Substitutions in a minibinder against an ArpU family regulator

A phenylalanine on a helix of the target offers its ring to the binder, with nonpolar side chains, arginines and lysines in the surrounding site. The target is an ArpU family phage transcriptional regulator from Lactobacillus pasteurii, possibly just one domain of it, and the binder is an 88-residue miniprotein. All structures and effects on binding described here come from computer predictions, not measurements.

Target sequence: MGIDDIETTKNVKSFFESDFWHYVQQGGIHPNQLSSPQLDGISAHTNINGLESSLINQMNKADRAQYLATTILIALFDCSDFEYERHKTIMHRLFVKHMTQEQVCISLNFSQYQLRKQLTLGCIEFAERLNYWRIKRDATELPNLIVEKTNDI

Starting binder: SNVSLAEFLERVMDRLQARRRAGLARAASSAGLPPGARRFAERLSRLFGGIELELAADLHEELVSLFGVSASDVNEVYDEVEAEVDAE

That phenylalanine is the target's F77. The binder meets the site with its first and third helices and the loop leading into the third. Each trial alters the parent sequence, meaning the best design so far, and is compared with it.

How is a variant with Q17->H and L24->E predicted to fare against the target? It fares better and becomes the parent sequence. In the first helix, the binder's Q17 lies against the target's Q66 and hydrogen bonds to the backbone of D63. Histidine instead hydrogen bonds to Q66 and rests its ring against the target's D63, Q66 and Y67. Loop position 24 makes no lasting contact before or after. The broader packing may help, but either substitution could be responsible.

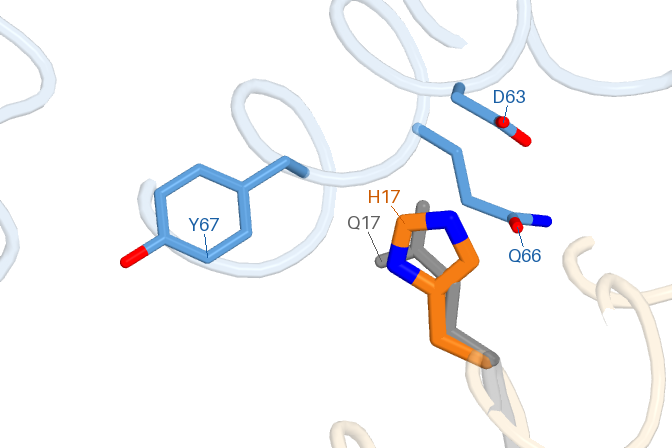
Q17->H beside the target's D63, Q66 and Y67, with the old side chain gray, the new one orange and target residues blue. Dashes in these pictures mark polar contacts in a single prediction; only those that persist from model to model count as bonds in the text.

Do H17->Q and A27->P make a weaker or stronger partner? Stronger, the prediction suggests, and both are carried forward. Glutamine recovers its original contacts, while loop position 27 stays off the target. The binder's R20 gains packing against the target's H30, and its R21 loses packing against D63. Histidine is evidently dispensable. The design now differs from the start only at two loop positions, so the gain may be indirect, perhaps through proline stiffening the loop.

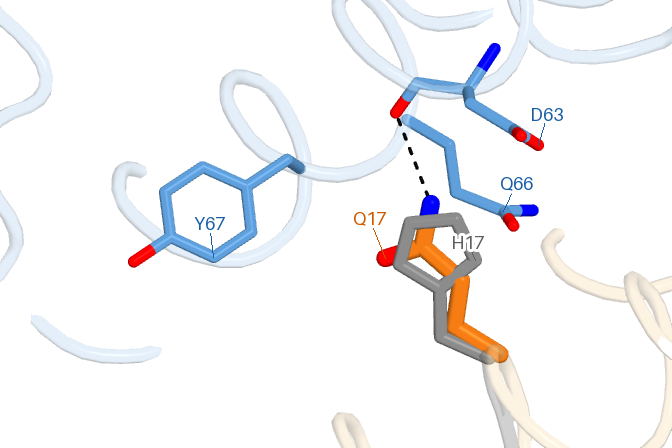
H17->Q with the target's D63, Q66 and Y67.

Are A6->Y, R20->V and D58->H likely to make the binder stickier? No, it is predicted to be far less sticky. The variant cannot be placed on the target with confidence, so only the old contacts can guide us. The binder's small A6 fits against the target's D78 and W133, where tyrosine may be too large. Its R20 hydrogen bonds to the target's H30, Q66 and nearby backbone, which a valine side chain cannot do. Its D58 pairs with the target's K97, a salt bridge that needs a negative charge. Any of these could explain the loss.

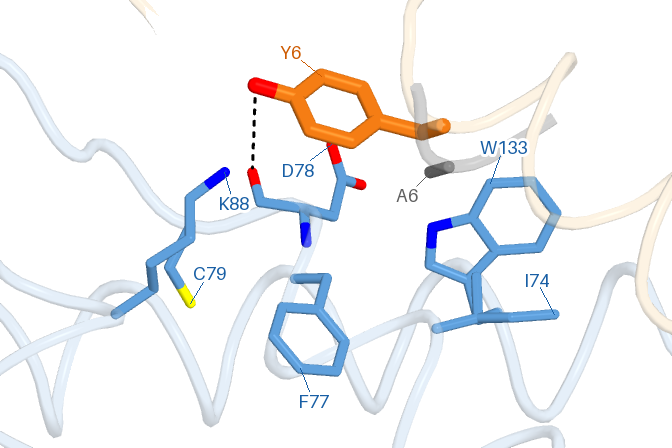
A6->Y among the target's I74, F77, D78 and W133.

Do E7->I, E10->D and L55->F compromise predicted binding? Yes, severely. Isoleucine at binder position 7 gains packing on the target's W133, but the shorter acid at 10 loses the salt bridge to K136 while keeping the one to R137. Phenylalanine at 55 touches the target's F77, K88 and H92, as leucine does, yet the binder's I51 leaves F77 and its D58 stops packing on H92. Short reach at 10 and crowding at 55 are both plausible causes, and small gains near the target's Q66 and T70 do not compensate.

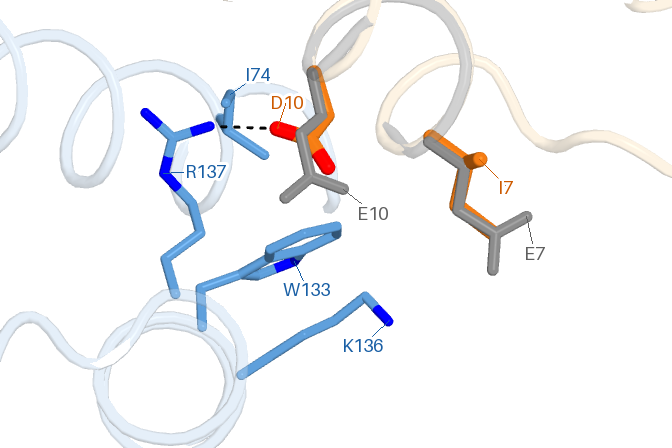
E10->D and E7->I with the target's I74, W133, K136 and R137.

Do R21->L, G36->S and F67->L leave the computed affinity unchanged? No, it increases, and this becomes the parent sequence. Leucine at binder position 21 trades a salt bridge with the target's D63 for packing against it. At the end of the third helix, L67 touches the target's T70 as well as Q66. The binder's L66 adds contacts with the target's A69 and T70, and its Q17 gains a hydrogen bond to Q66, although its R20 loses hydrogen bonds to the target's backbone. Position 36, in the second helix, makes no lasting contact. Closer seating of the third helix may help, but the credit cannot be divided.

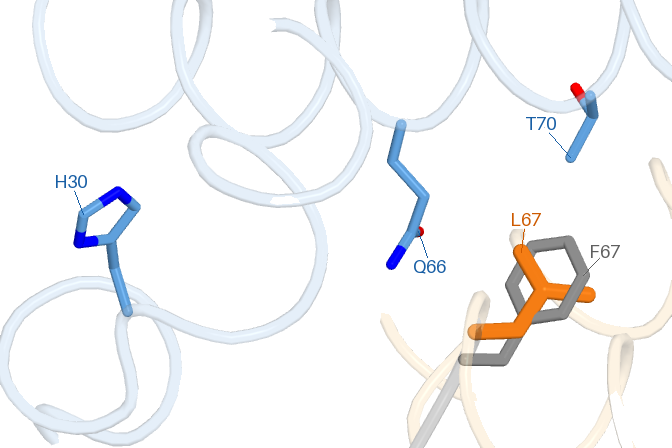
F67->L near the target's H30, Q66 and T70.

How does the prediction treat L59->Q with S65->A? This variant fares far worse. Binder position 65 stays clear of the target, and glutamine at 59 still touches the target's F77. However, the binder's I51 and L55 lose that ring, and its D58 loses the salt bridge to K97. A polar amide probably unsettles the nonpolar cluster around F77.

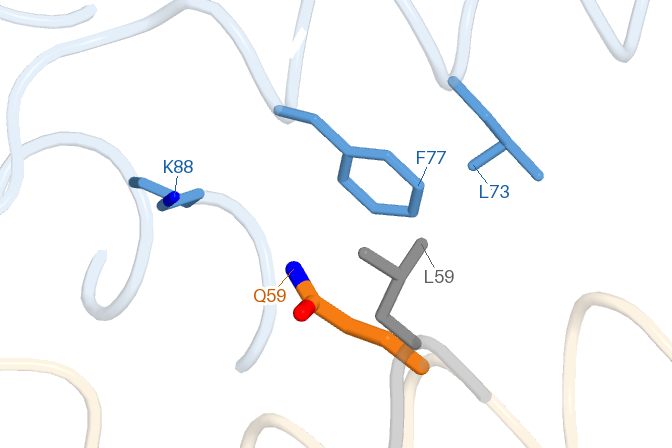
L59->Q beside the target's L73, F77 and K88.

Is the variant with L9->K and L55->I a weaker or stronger partner? Far weaker, by prediction. No reliable bound arrangement emerges. In the parent sequence both leucines press on the target's F77, from different helices. Lysine would bring a charge into this oily patch, while isoleucine branches closer to the backbone and may fit differently. The charge seems the likelier problem, though it is not tested alone.

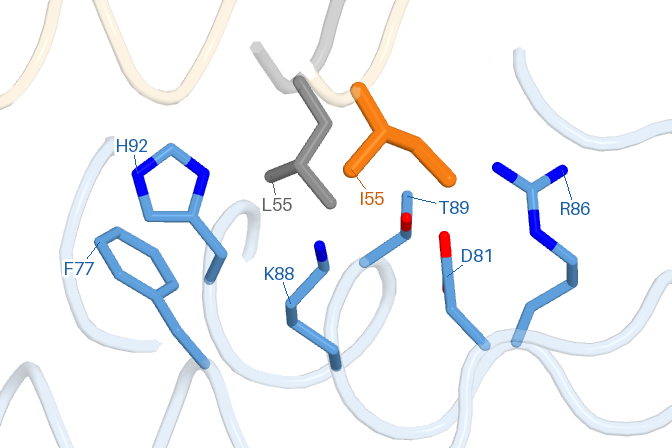
L55->I among the target's F77, K88, T89 and H92.

Are E52->D and L67->F expected to make the binder stickier? No, binding is likely about unchanged, and the parent sequence stays. In the binder's loop, aspartate at 52 keeps the salt bridge to the target's R93 and adds one to R86. Phenylalanine at 67 gives up the target's T70, and the binder's L66 and M13 lose some packing while its E7 gains some. These effects may cancel or may each be small, so the earlier gain cannot safely be assigned to L67.

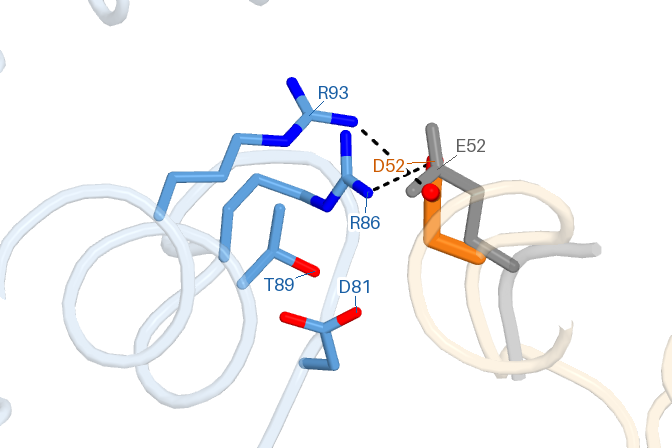
E52->D near the target's R86 and R93.

Do L9->F and E10->D compromise binding in the model? Yes, greatly. Phenylalanine at binder position 9 loses the target's F77 and only grazes I74, so being nonpolar appears insufficient there without the right shape. Aspartate at 10 again misses the target's K136, and now I74 too. Both variants carrying D10 do badly, which suggests glutamate's length matters, but each also has other substitutions.

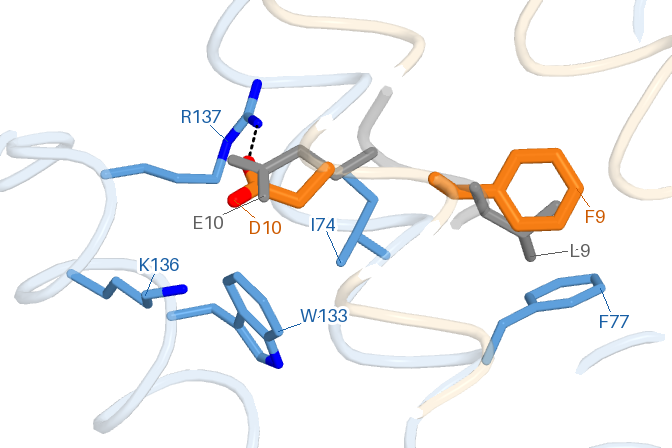
E10->D and L9->F with the target's I74, F77, W133, K136 and R137.

Do E52->D and L53->E leave the predicted affinity intact? Yes, it is about the same, and neither is kept. The binder's D52 again pairs with the target's R86 and R93, position 53 makes no lasting contact, and the binder's L66 slips off the target's V24. Either acid seems acceptable at 52, with no evident reward for the added salt bridge.

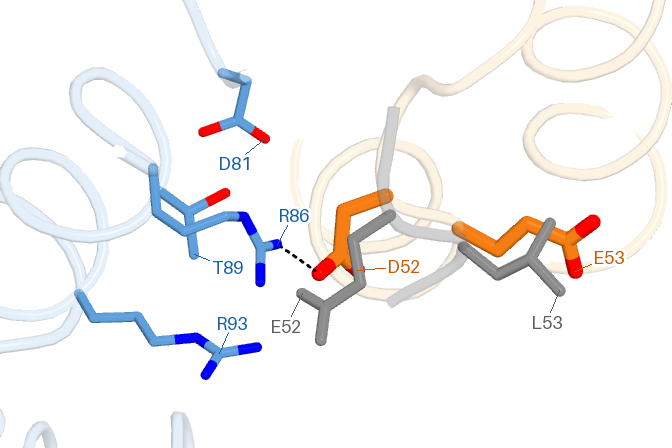
E52->D and L53->E near the target's R86, T89 and R93.

How is a variant with M13->I and L59->R expected to fare? Far worse. The binder's M13 spans the target's T70, L73 and I74, whereas the shorter isoleucine misses L73. Arginine at 59 still touches the target's F77, but puts a positive charge by a nonpolar patch and near the target's K88. That charge may matter more than the modest contact changes suggest.

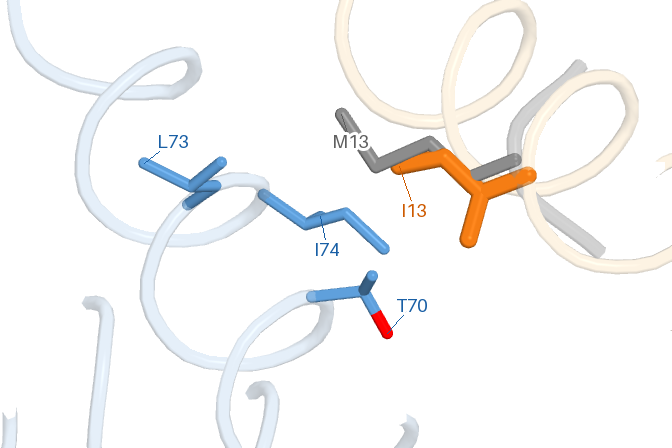
M13->I against the target's T70, L73 and I74.

Do L21->Q, L59->Y and E62->Q give a weaker or stronger partner? A far weaker one, as modelled. Binder position 21 still rests on the target's D63. Glutamine at 62 loses glutamate's hydrogen bond to the target's H92 and lies against V96 instead. Tyrosine at 59 touches the target's F77, and the binder's M13 now reaches it too, but I51 and L55 lose it. Every replacement of L59 so far accompanies a large loss, suggesting that leucine's size and nonpolar character both count.

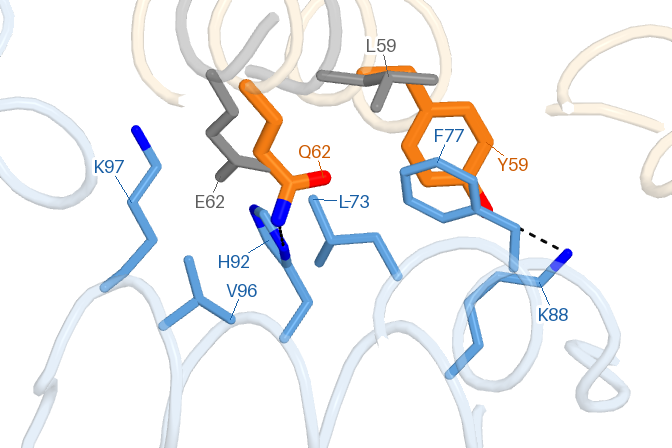
E62->Q and L59->Y with the target's F77, H92, V96 and K97.

Are M13->Y and L66->F likely to make the binder stickier? No, the prediction is less sticky. Tyrosine at 13 keeps methionine's partners. Phenylalanine at binder position 66 retains the target's V24 and a backbone hydrogen bond with its Q66, but exchanges A69 and T70 for F20, W21 and L73. The contacts do not clearly explain the decline, though the rigid rings may fit less comfortably.

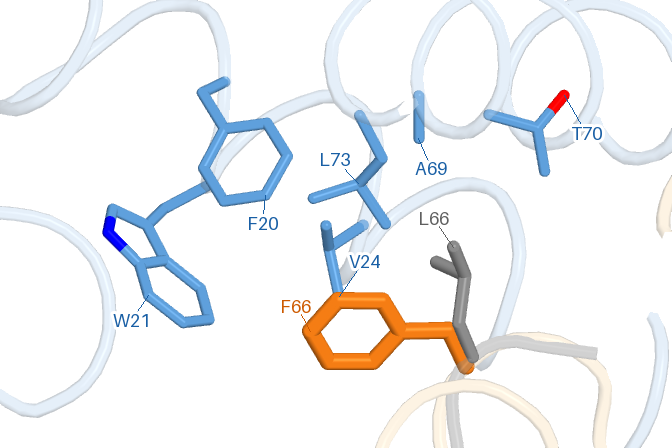
L66->F among the target's F20, W21, V24, A69, T70 and L73.

Do A6->P and I51->E compromise the computed binding? Yes, they weaken it. Proline keeps alanine's contacts with the target's D78 and W133, though it may strain the first helix. Glutamate at binder position 51 abandons the target's F77 for a salt bridge with K88. The new charge pair probably does not repay the lost nonpolar packing.

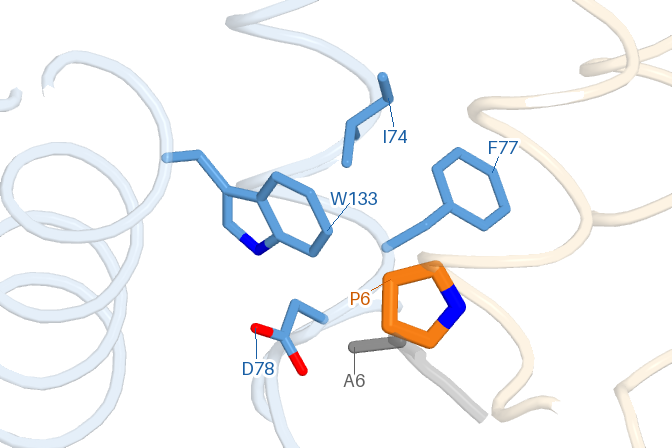
A6->P beside the target's I74, F77, D78 and W133.

Do L9->Q and Q17->D leave the modelled affinity intact? No, it drops sharply. The prediction settles on no dependable complex. Glutamine at 9 would put a polar group against the target's F77. Aspartate at 17 is shorter than the glutamine that hydrogen bonds to the target's D63 backbone and Q66, and D63 may repel it. Either could be at fault.

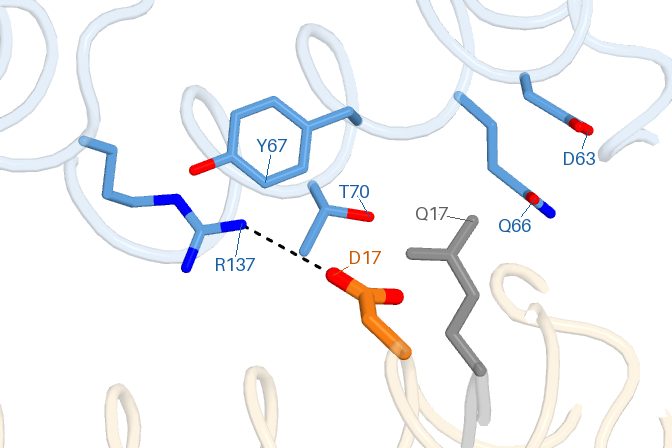
Q17->D near the target's D63, Q66 and Y67.

The best design overall comes from the fifth trial and carries R21->L, L24->E, A27->P, G36->S and F67->L. It is predicted to bind far better than the start, with a confidently modelled interface.

Final binder: SNVSLAEFLERVMDRLQARRLAGEARPASSAGLPPSARRFAERLSRLFGGIELELAADLHEELVSLLGVSASDVNEVYDEVEAEVDAE

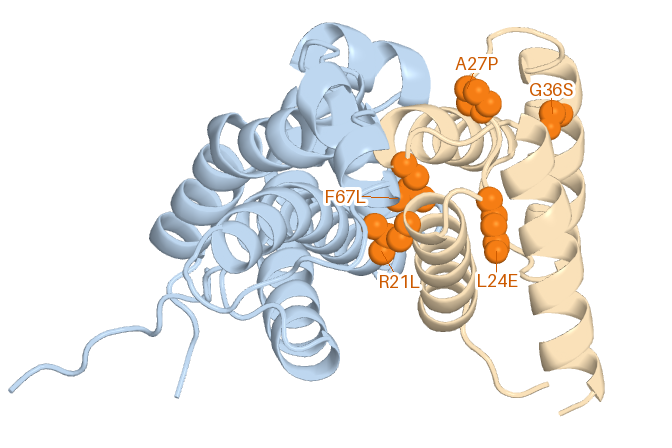
The final complex, with the target pale blue, the binder pale orange and side chains that differ from the start as orange spheres.

Since substitutions always come in groups, preferences at single positions remain inferences. The predictions favor surrounding the target's F77 with aliphatic side chains: leucines at binder positions 9, 55 and 59, and isoleucine at 51. Beside them, they favor a flexible methionine at 13 across the target's T70, L73 and I74, a small alanine at 6 against W133, and leucine at 66 by the target's V24, A69 and T70.

Around that core, the favored design offers acids: a long glutamate at 10 for the target's K136 and R137, D14 for R137, either acid at 52 and E54 for R93, D58 for K97, and E62 for H92. Glutamine or histidine at 17 suits the target's D63 and Q66, with leucines at 21 and 67 nearby. The predictions argue against charged, polar or bulky aromatic replacements around F77, against shortening E10, and against trading nonpolar packing for a salt bridge.